Reading the interface between a minibinder and a bacterial HEPN domain

The surface this binder covers is a mostly helical face of a bacterial HEPN domain-containing protein. Aromatic and aliphatic side chains lie across it, with arginines, histidines and other polar groups around them. The binder is a 65-residue chain folded into three helices. Every structure and every effect on binding described here is computed, and none is measured.

The target sequence is MPAFHEHIAKAQSIERALMNLDDQNADLWDWIAVVAFYAALHWVDAFLATLGRHPLNHRSRGQLVAILPIYGDYVELYVLSRQARYDAGHLERDEAMRARDFLLPQIRQWVQRQISGVP

The starting binder sequence is MSEERRKRLEANLESLRRFAKRNKNSPAYLELKDLFDALIEAAEYVIKNGLDEDVDDIMEEFLSR

This is the structural model for those sequences.
Amino acid sequence: MPAFHEHIAKAQSIERALMNLDDQNADLWDWIAVVAFYAALHWVDAFLATLGRHPLNHRSRGQLVAILPIYGDYVELYVLSRQARYDAGHLERDEAMRARDFLLPQIRQWVQRQISGVP
Amino acid sequence: MSEERRKRLEANLESLRRFAKRNKNSPAYLELKDLFDALIEAAEYVIKNGLDEDVDDIMEEFLSR
Repeated sequence: MPAFHEHIAKAQSIERALMNLDDQNADLWDWIAVVAFYAALHWVDAFLATLGRHPLNHRSRGQLVAILPIYGDYVELYVLSRQARYDAGHLERDEAMRARDFLLPQIRQWVQRQISGVP
Repeated sequence: MSEERRKRLEANLESLRRFAKRNKNSPAYLELKDLFDALIEAAEYVIKNGLDEDVDDIMEEFLSR
């Protein structure tokens, strides 16, 4: 399962970079949320790879995630990421911290429980 | 593409470009450079071609190369 291991490695790499973004710098709050979402995306894709699924876009990934218990967390994290990228408004610090410190870990931990027996 | 969507995308693209320029030598940014380059390229592509597609979907295509 090369795609599975590639997604895990990518998720972990993105999380390492995320933890080095200075959360006291208001200029980085938007991008903390963006990076948190893409870490979660790769955790989700690692899980989906164990089911033989390899979504190529947000629509198809969203359809697959919609039946999972993490859907609410995934959608909220996706929305925060989009607010940071495409809305005129600036993300508040507590929104960025929620993305990094709650939503992403909820998704990661759920995925880790699902894949704990995979070699 | 509606004019409102185009203006919103152009504003967000300009914001992202300024962020990338300010942080071009940051070690944390350099680890994420491929992600941000793909975002910029995808937004430019959507704007240039007037597409109604989600920038995130096009960005994922660039990242999978």

All swaps are made in the binder. Each mutant is compared with the baseline, the best design up to that point, which at first is the starting binder.

The first mutant changes Leu9 to Val and Met59 to Val, and modeling suggests that it gains affinity. Leu9, in helix 1, leans on the target's Tyr86, whereas valine makes no lasting contact. In helix 3, Met59 rests against the target's Tyr38, which valine only grazes. These thinner contacts do not explain the gain, and neither swap can be credited alone. Both enter the baseline.

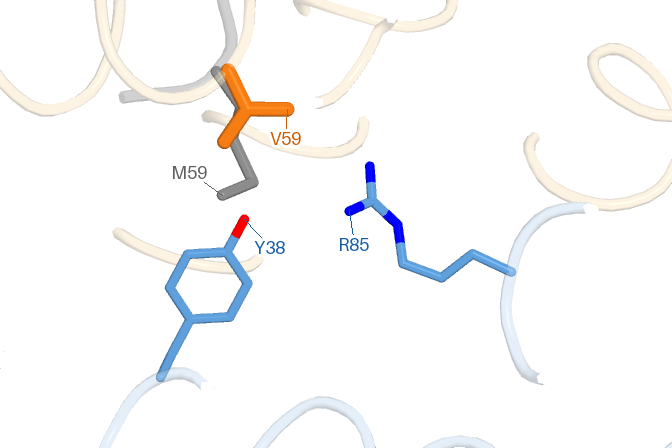
Met59 to Val near target Tyr38 and Arg85, with the old side chain gray, the new one orange and target residues blue. Each close-up shows one of several predicted models, with close polar atoms joined by dashes; the discussion ignores those that don't recur across predictions.

Changing Leu16 to Ala, Arg22 to Lys and Phe36 to Met together appears beneficial to predicted binding. Positions 16 and 36, in helices 1 and 2, still touch the target's Trp31, although 36 gives up the target's Val35. Position 22 stays at the fringe. The binder's Ser15 now hydrogen-bonds to that tryptophan and its Leu39 settles against it, so the trimmed side chains may let the helices fit more closely around the ring. All three swaps are kept.

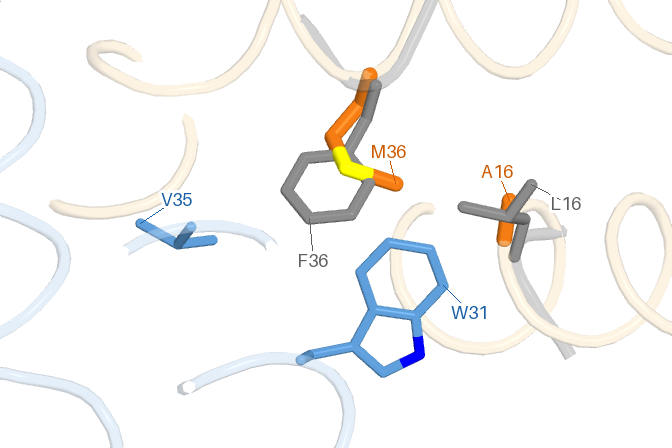
Phe36 to Met and Leu16 to Ala, with target Trp31 and Val35.

With Phe19 to Ala and Leu35 to Asn installed, the binder is expected to bind far less well, and the model cannot place it reliably. In the baseline, Phe19 in helix 1 covers the target's Leu21, Leu28 and Trp31, while Leu35 in helix 2 meets the target's Tyr38. Removing a ring and making a leucine polar probably strips away hydrophobic packing, though the two effects cannot be separated. The baseline stays.

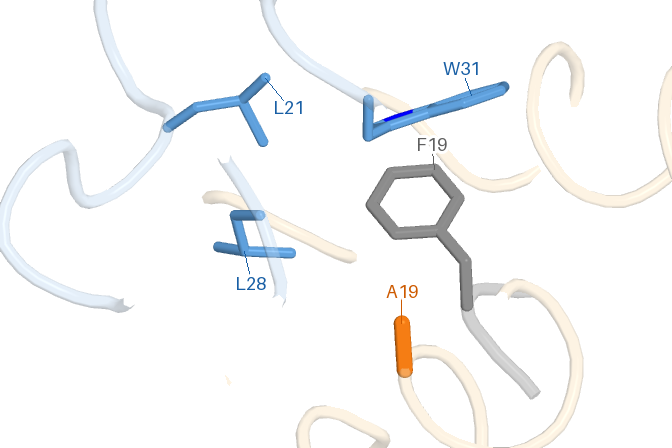
Phe19 to Ala, with target Leu21, Leu28 and Trp31.

Next comes Glu60 to Met, and the predicted call is enhanced binding. This helix 3 glutamate touches the target's Leu56 and Asn57 and forms a salt bridge with its Arg61. Methionine reaches the target's Leu41 instead. An exposed salt bridge competes with water and often contributes little, so burying nonpolar surface may be the better bargain. Met60 is carried forward.

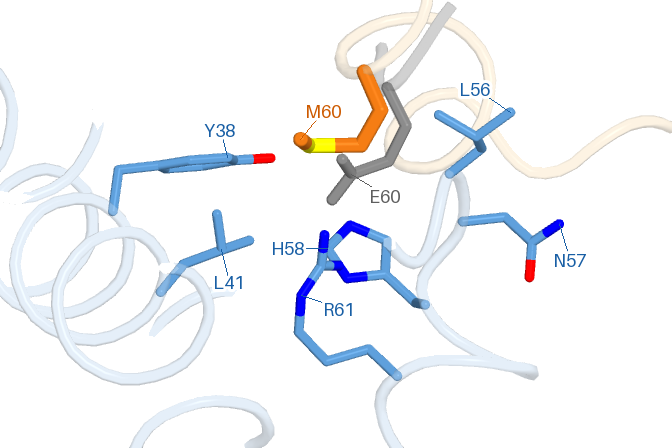
Glu60 to Met, with target residues including Leu41, Leu56, Asn57 and Arg61.

Upon changing Glu31 to Asp, modeling suggests that the binder retains about the same affinity. Either acid in this helix 2 position hydrogen-bonds to the target's Ser13 and pairs with its Arg16. The shorter one loses touch with the target's Ala17, apparently at little cost. The baseline keeps glutamate.

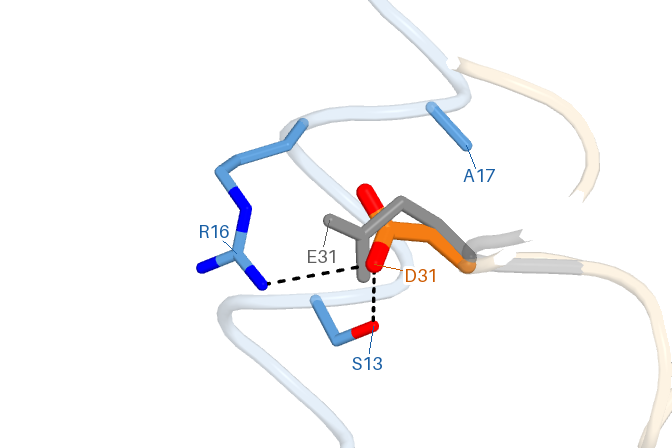
Glu31 to Asp, with target Ser13, Arg16 and Ala17.

Phe19 to Tyr appears highly detrimental to predicted binding, and no dependable arrangement of the complex emerges. The only addition is a hydroxyl. Among the target's Leu21, Leu28 and Trp31, that group may lack both room and a hydrogen-bond partner. Phe19 remains.

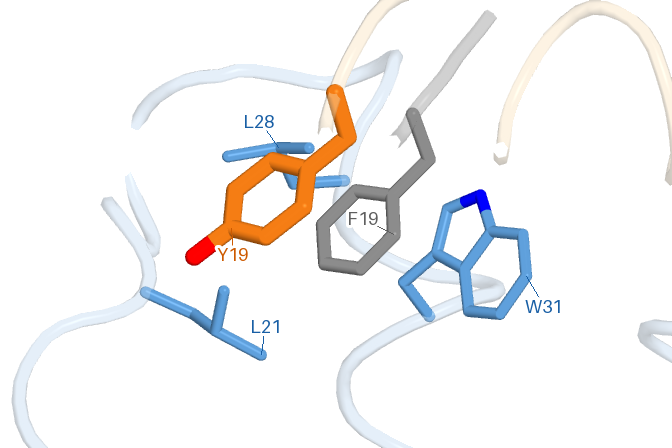
Phe19 to Tyr, with target Leu21, Leu28 and Trp31.

With Leu39 to Glu and Asp56 to Gln installed, the mutant is predicted to be a far inferior binder, again without a trustworthy placement. Leu39, in helix 2, lies against the target's Trp31 and Tyr38, an awkward setting for a charge. Asp56, in helix 3, forms salt bridges with the target's Arg82 and Arg85, which neutral glutamine cannot do. Either swap could be responsible, and neither is kept.

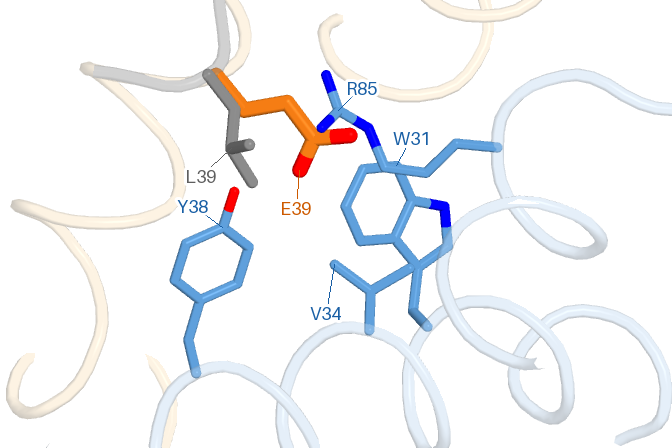
Leu39 to Glu, laid onto the earlier design's pose, with target Trp31, Val34, Tyr38 and Arg85.

The next mutant combines Glu31 to Asp, Met36 to Leu and Asn49 to His, and the predicted call is sharply reduced binding. Asp31 keeps the salt bridge to the target's Arg16 but not the hydrogen bond to its Ser13. Leu36 still meets the target's Trp31, and position 49 has no stable contact either way. Hydrogen bonds to the target's Arg85 and Tyr86 also disappear elsewhere. Since Asp31 alone is tolerated, suspicion falls on the other swaps or on the combination. The baseline is unchanged.

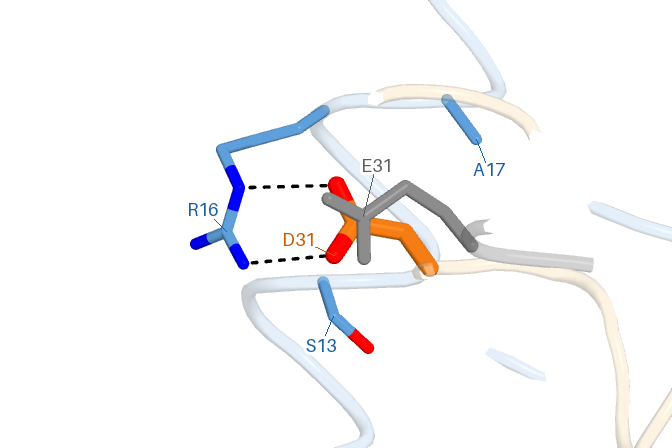
Glu31 to Asp, with target Ser13, Arg16 and Ala17.

Modeling suggests that, upon changing Asn12 to Ser, the binder gains affinity. Asparagine, in helix 1, hydrogen-bonds to both the backbone and side chain of the target's Arg85. Serine keeps the backbone bond and the contact with the target's Tyr86. A smaller polar group may simply fit more easily, as the contacts alone show no advantage. Ser12 joins the baseline.

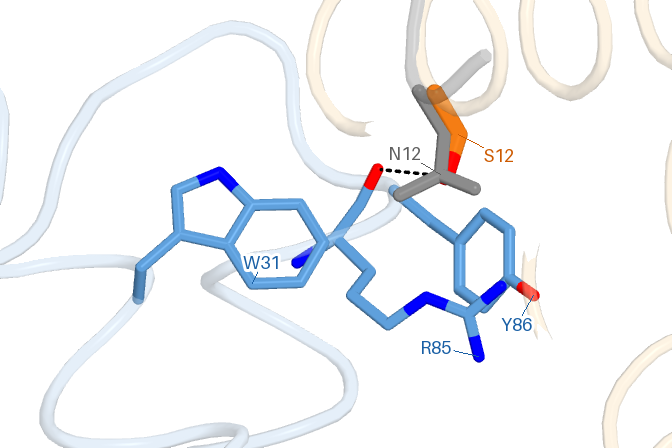
Asn12 to Ser, with target Trp31, Arg85 and Tyr86.

Ala16 to Ile appears very harmful to predicted binding. Both residues touch the target's Trp31, but with isoleucine the binder's Ser12 loses its bond to the target's Arg85 backbone, and the binder's Asp56 its bond to the target's Tyr86. A bulky side chain that branches near the backbone plausibly pushes the helix out of position. Alanine stays.

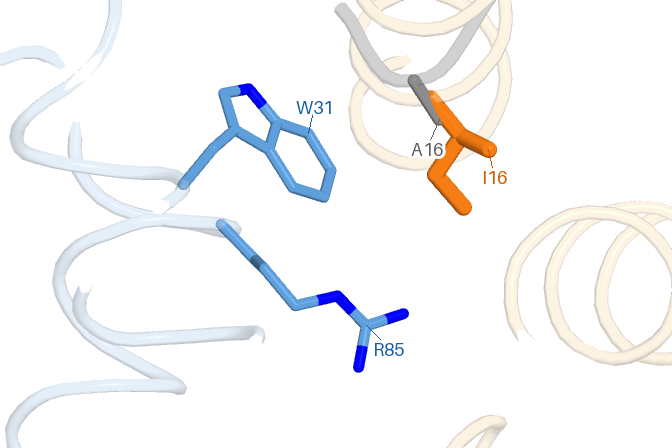
Ala16 to Ile, with target Trp31 and Arg85.

With Asp54 to Pro installed, the binder is expected to be much weaker. Asp54 sits in the loop before helix 3 and forms a salt bridge with the target's Arg82, which proline scarcely reaches. The lost charge is a likely cause, and proline may also constrain the loop. The swap is dropped.

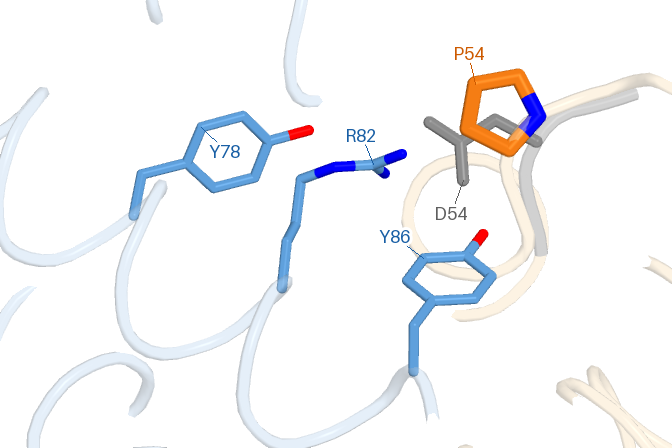
Asp54 to Pro, with target Tyr78, Arg82 and Tyr86.

For Leu63 to Ile, the predicted call is greatly reduced binding. Both isomers rest on the target's Tyr38 from helix 3, so the contacts offer no explanation. Isoleucine's different branching and lower helix preference are possible reasons. Leu63 is retained.

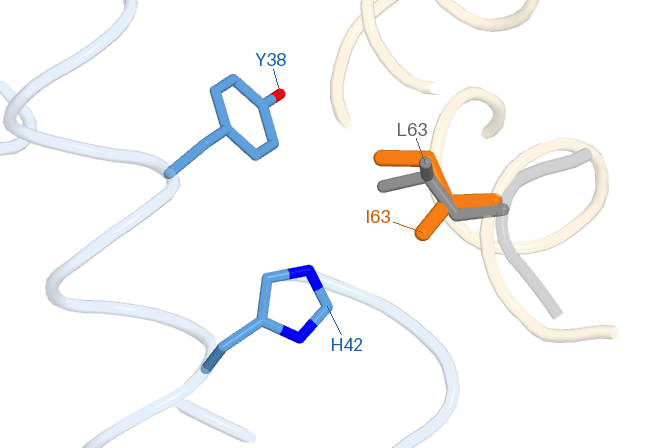
Leu63 to Ile, with target Tyr38 and His42.

Upon changing Leu39 to Tyr, modeling suggests a large gain in affinity. Tyrosine keeps leucine's contacts with the target's Trp31 and Tyr38 and extends to its Arg85. An aromatic ring suits such neighbors, offering a broad face to other rings and to arginine's flat charged group. This seems to outweigh losses elsewhere, including the backbone hydrogen bond made by the binder's Ser12. Tyr39 enters the baseline.

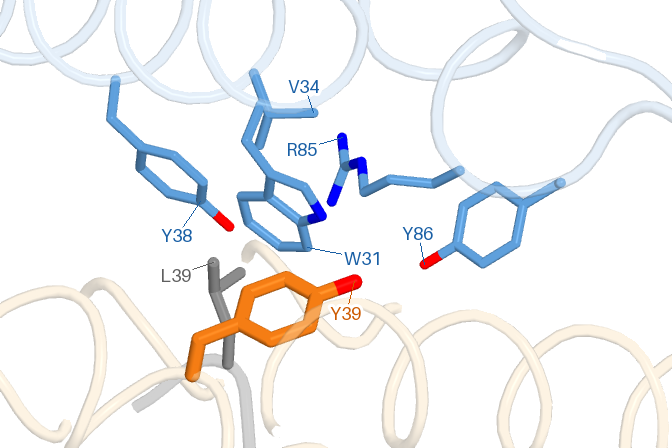
Leu39 to Tyr, with target Trp31, Val34, Tyr38, Arg85 and Tyr86.

Pairing Phe19 to Trp with Asp54 to Asn appears strongly detrimental to predicted binding. The larger ring still touches the target's Leu21 and Leu28 but no longer its Trp31. Asn54 trades the salt bridge with the target's Arg82 for a hydrogen bond to its Tyr78. Both changes echo earlier trouble at these positions, but their shares are unknown. Neither is adopted.

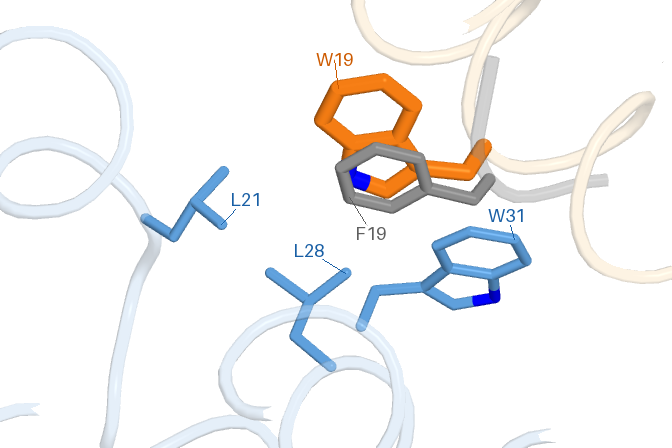
Phe19 to Trp, with target Leu21, Leu28 and Trp31.

With Asp56 to Thr installed, the model predicts a far poorer binder. In the current baseline, aspartate hydrogen-bonds to the target's Tyr38 and His58 while pairing with its Arg82 and Arg85. Threonine merely touches that tyrosine and hydrogen-bonds to the target's Arg85. As with glutamine, a neutral group seems unable to hold this positively charged site. Asp56 stays.

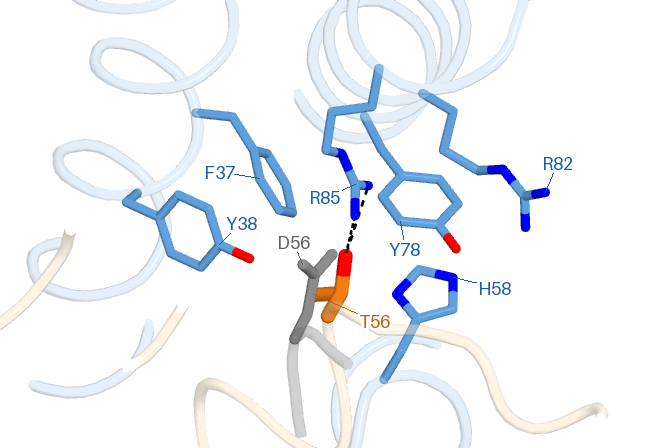
Asp56 to Thr, with target residues including Tyr38, His58, Arg82 and Arg85.

Asp57 to His is next, and the predicted call is much weaker binding. This helix 3 aspartate touches the target's Asn57 and hydrogen-bonds to the backbone of its His58. Histidine shifts to the target's Leu56, and the binder's Asp56 loses its salt bridge to the target's Arg82. The swap may therefore unsettle the whole acidic stretch, and it is set aside.

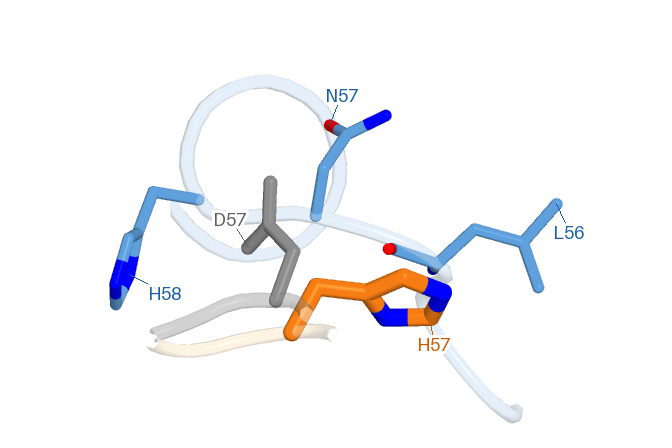
Asp57 to His, with target Leu56, Asn57 and His58.

Glu31 to Asp returns on the current baseline, and modeling suggests that affinity is essentially unchanged. Aspartate again hydrogen-bonds to the target's Ser13 and pairs with its Arg16, this time also touching its Ala17. Either length of acid seems to serve, and Glu31 is left in place.

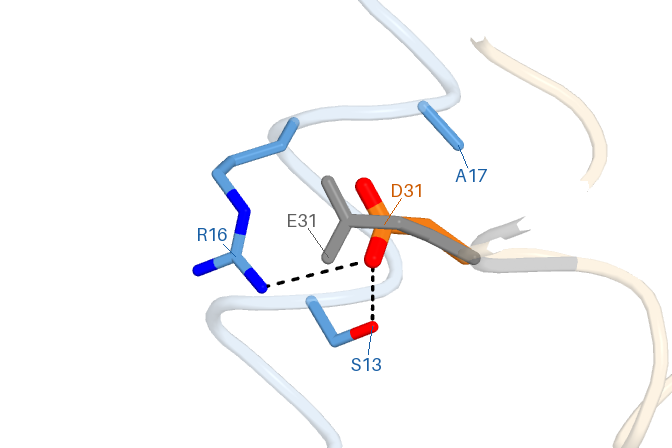
Glu31 to Asp, with target Ser13, Arg16 and Ala17.

Asn23 to Ile appears beneficial to predicted binding. In helix 1, asparagine only brushes the target's Leu28, and isoleucine just skims that residue and the target's Leu21. Nearby, the binder's Lys22 now lies against the target's Asp27 and Leu28, and the binder's Pro27 meets the target's Asn20. The benefit may be indirect, with a nonpolar residue helping this edge settle. Ile23 is kept.

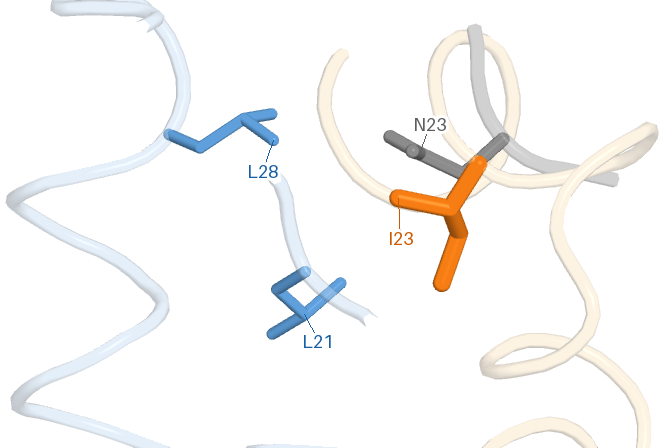
Asn23 to Ile, with target Leu21 and Leu28.

This mutant is the best overall, with a confidently modeled interface and far better predicted binding than the start. It carries Val9, Ser12, Ala16, Lys22, Ile23, Met36, Tyr39, Val59 and Met60.

Its sequence is MSEERRKRVEASLESARRFAKKIKNSPAYLELKDLMDAYIEAAEYVIKNGLDEDVDDIVMEFLSR

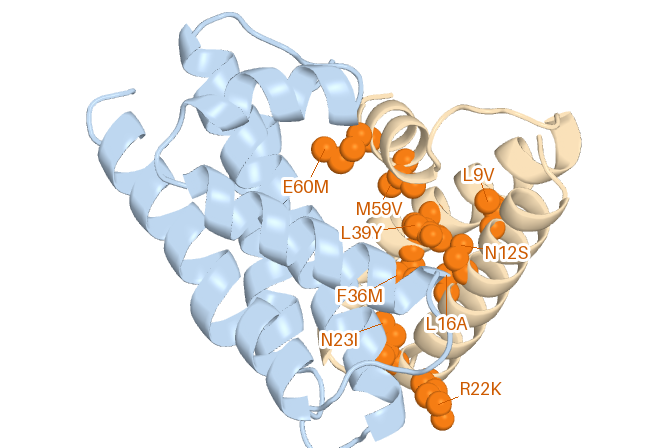
The final complex, with the target pale blue, the binder pale orange and the side chains that differ from the start as orange spheres.

The predictions favor a closely fitted hydrophobic center. The binder's Phe19 suits the target's Leu21, Leu28 and Trp31, and the binder's Tyr39 spans the target's Trp31, Tyr38 and Arg85. Beside them, the models prefer small side chains at binder positions 12 and 16, methionine at 60 and leucine at 63. Leu35 and Met36 add nonpolar packing, though neither is tested alone.

Around that center, the predictions favor aspartates at binder positions 54 and 56, facing the target's arginines, and another at 57 against the backbone of the target's His58. Either acid serves at binder position 31, opposite the target's Ser13 and Arg16. They argue against removing charge from the aspartate cluster, placing isoleucine at 16 or 63, or replacing Phe19, even with another aromatic ring.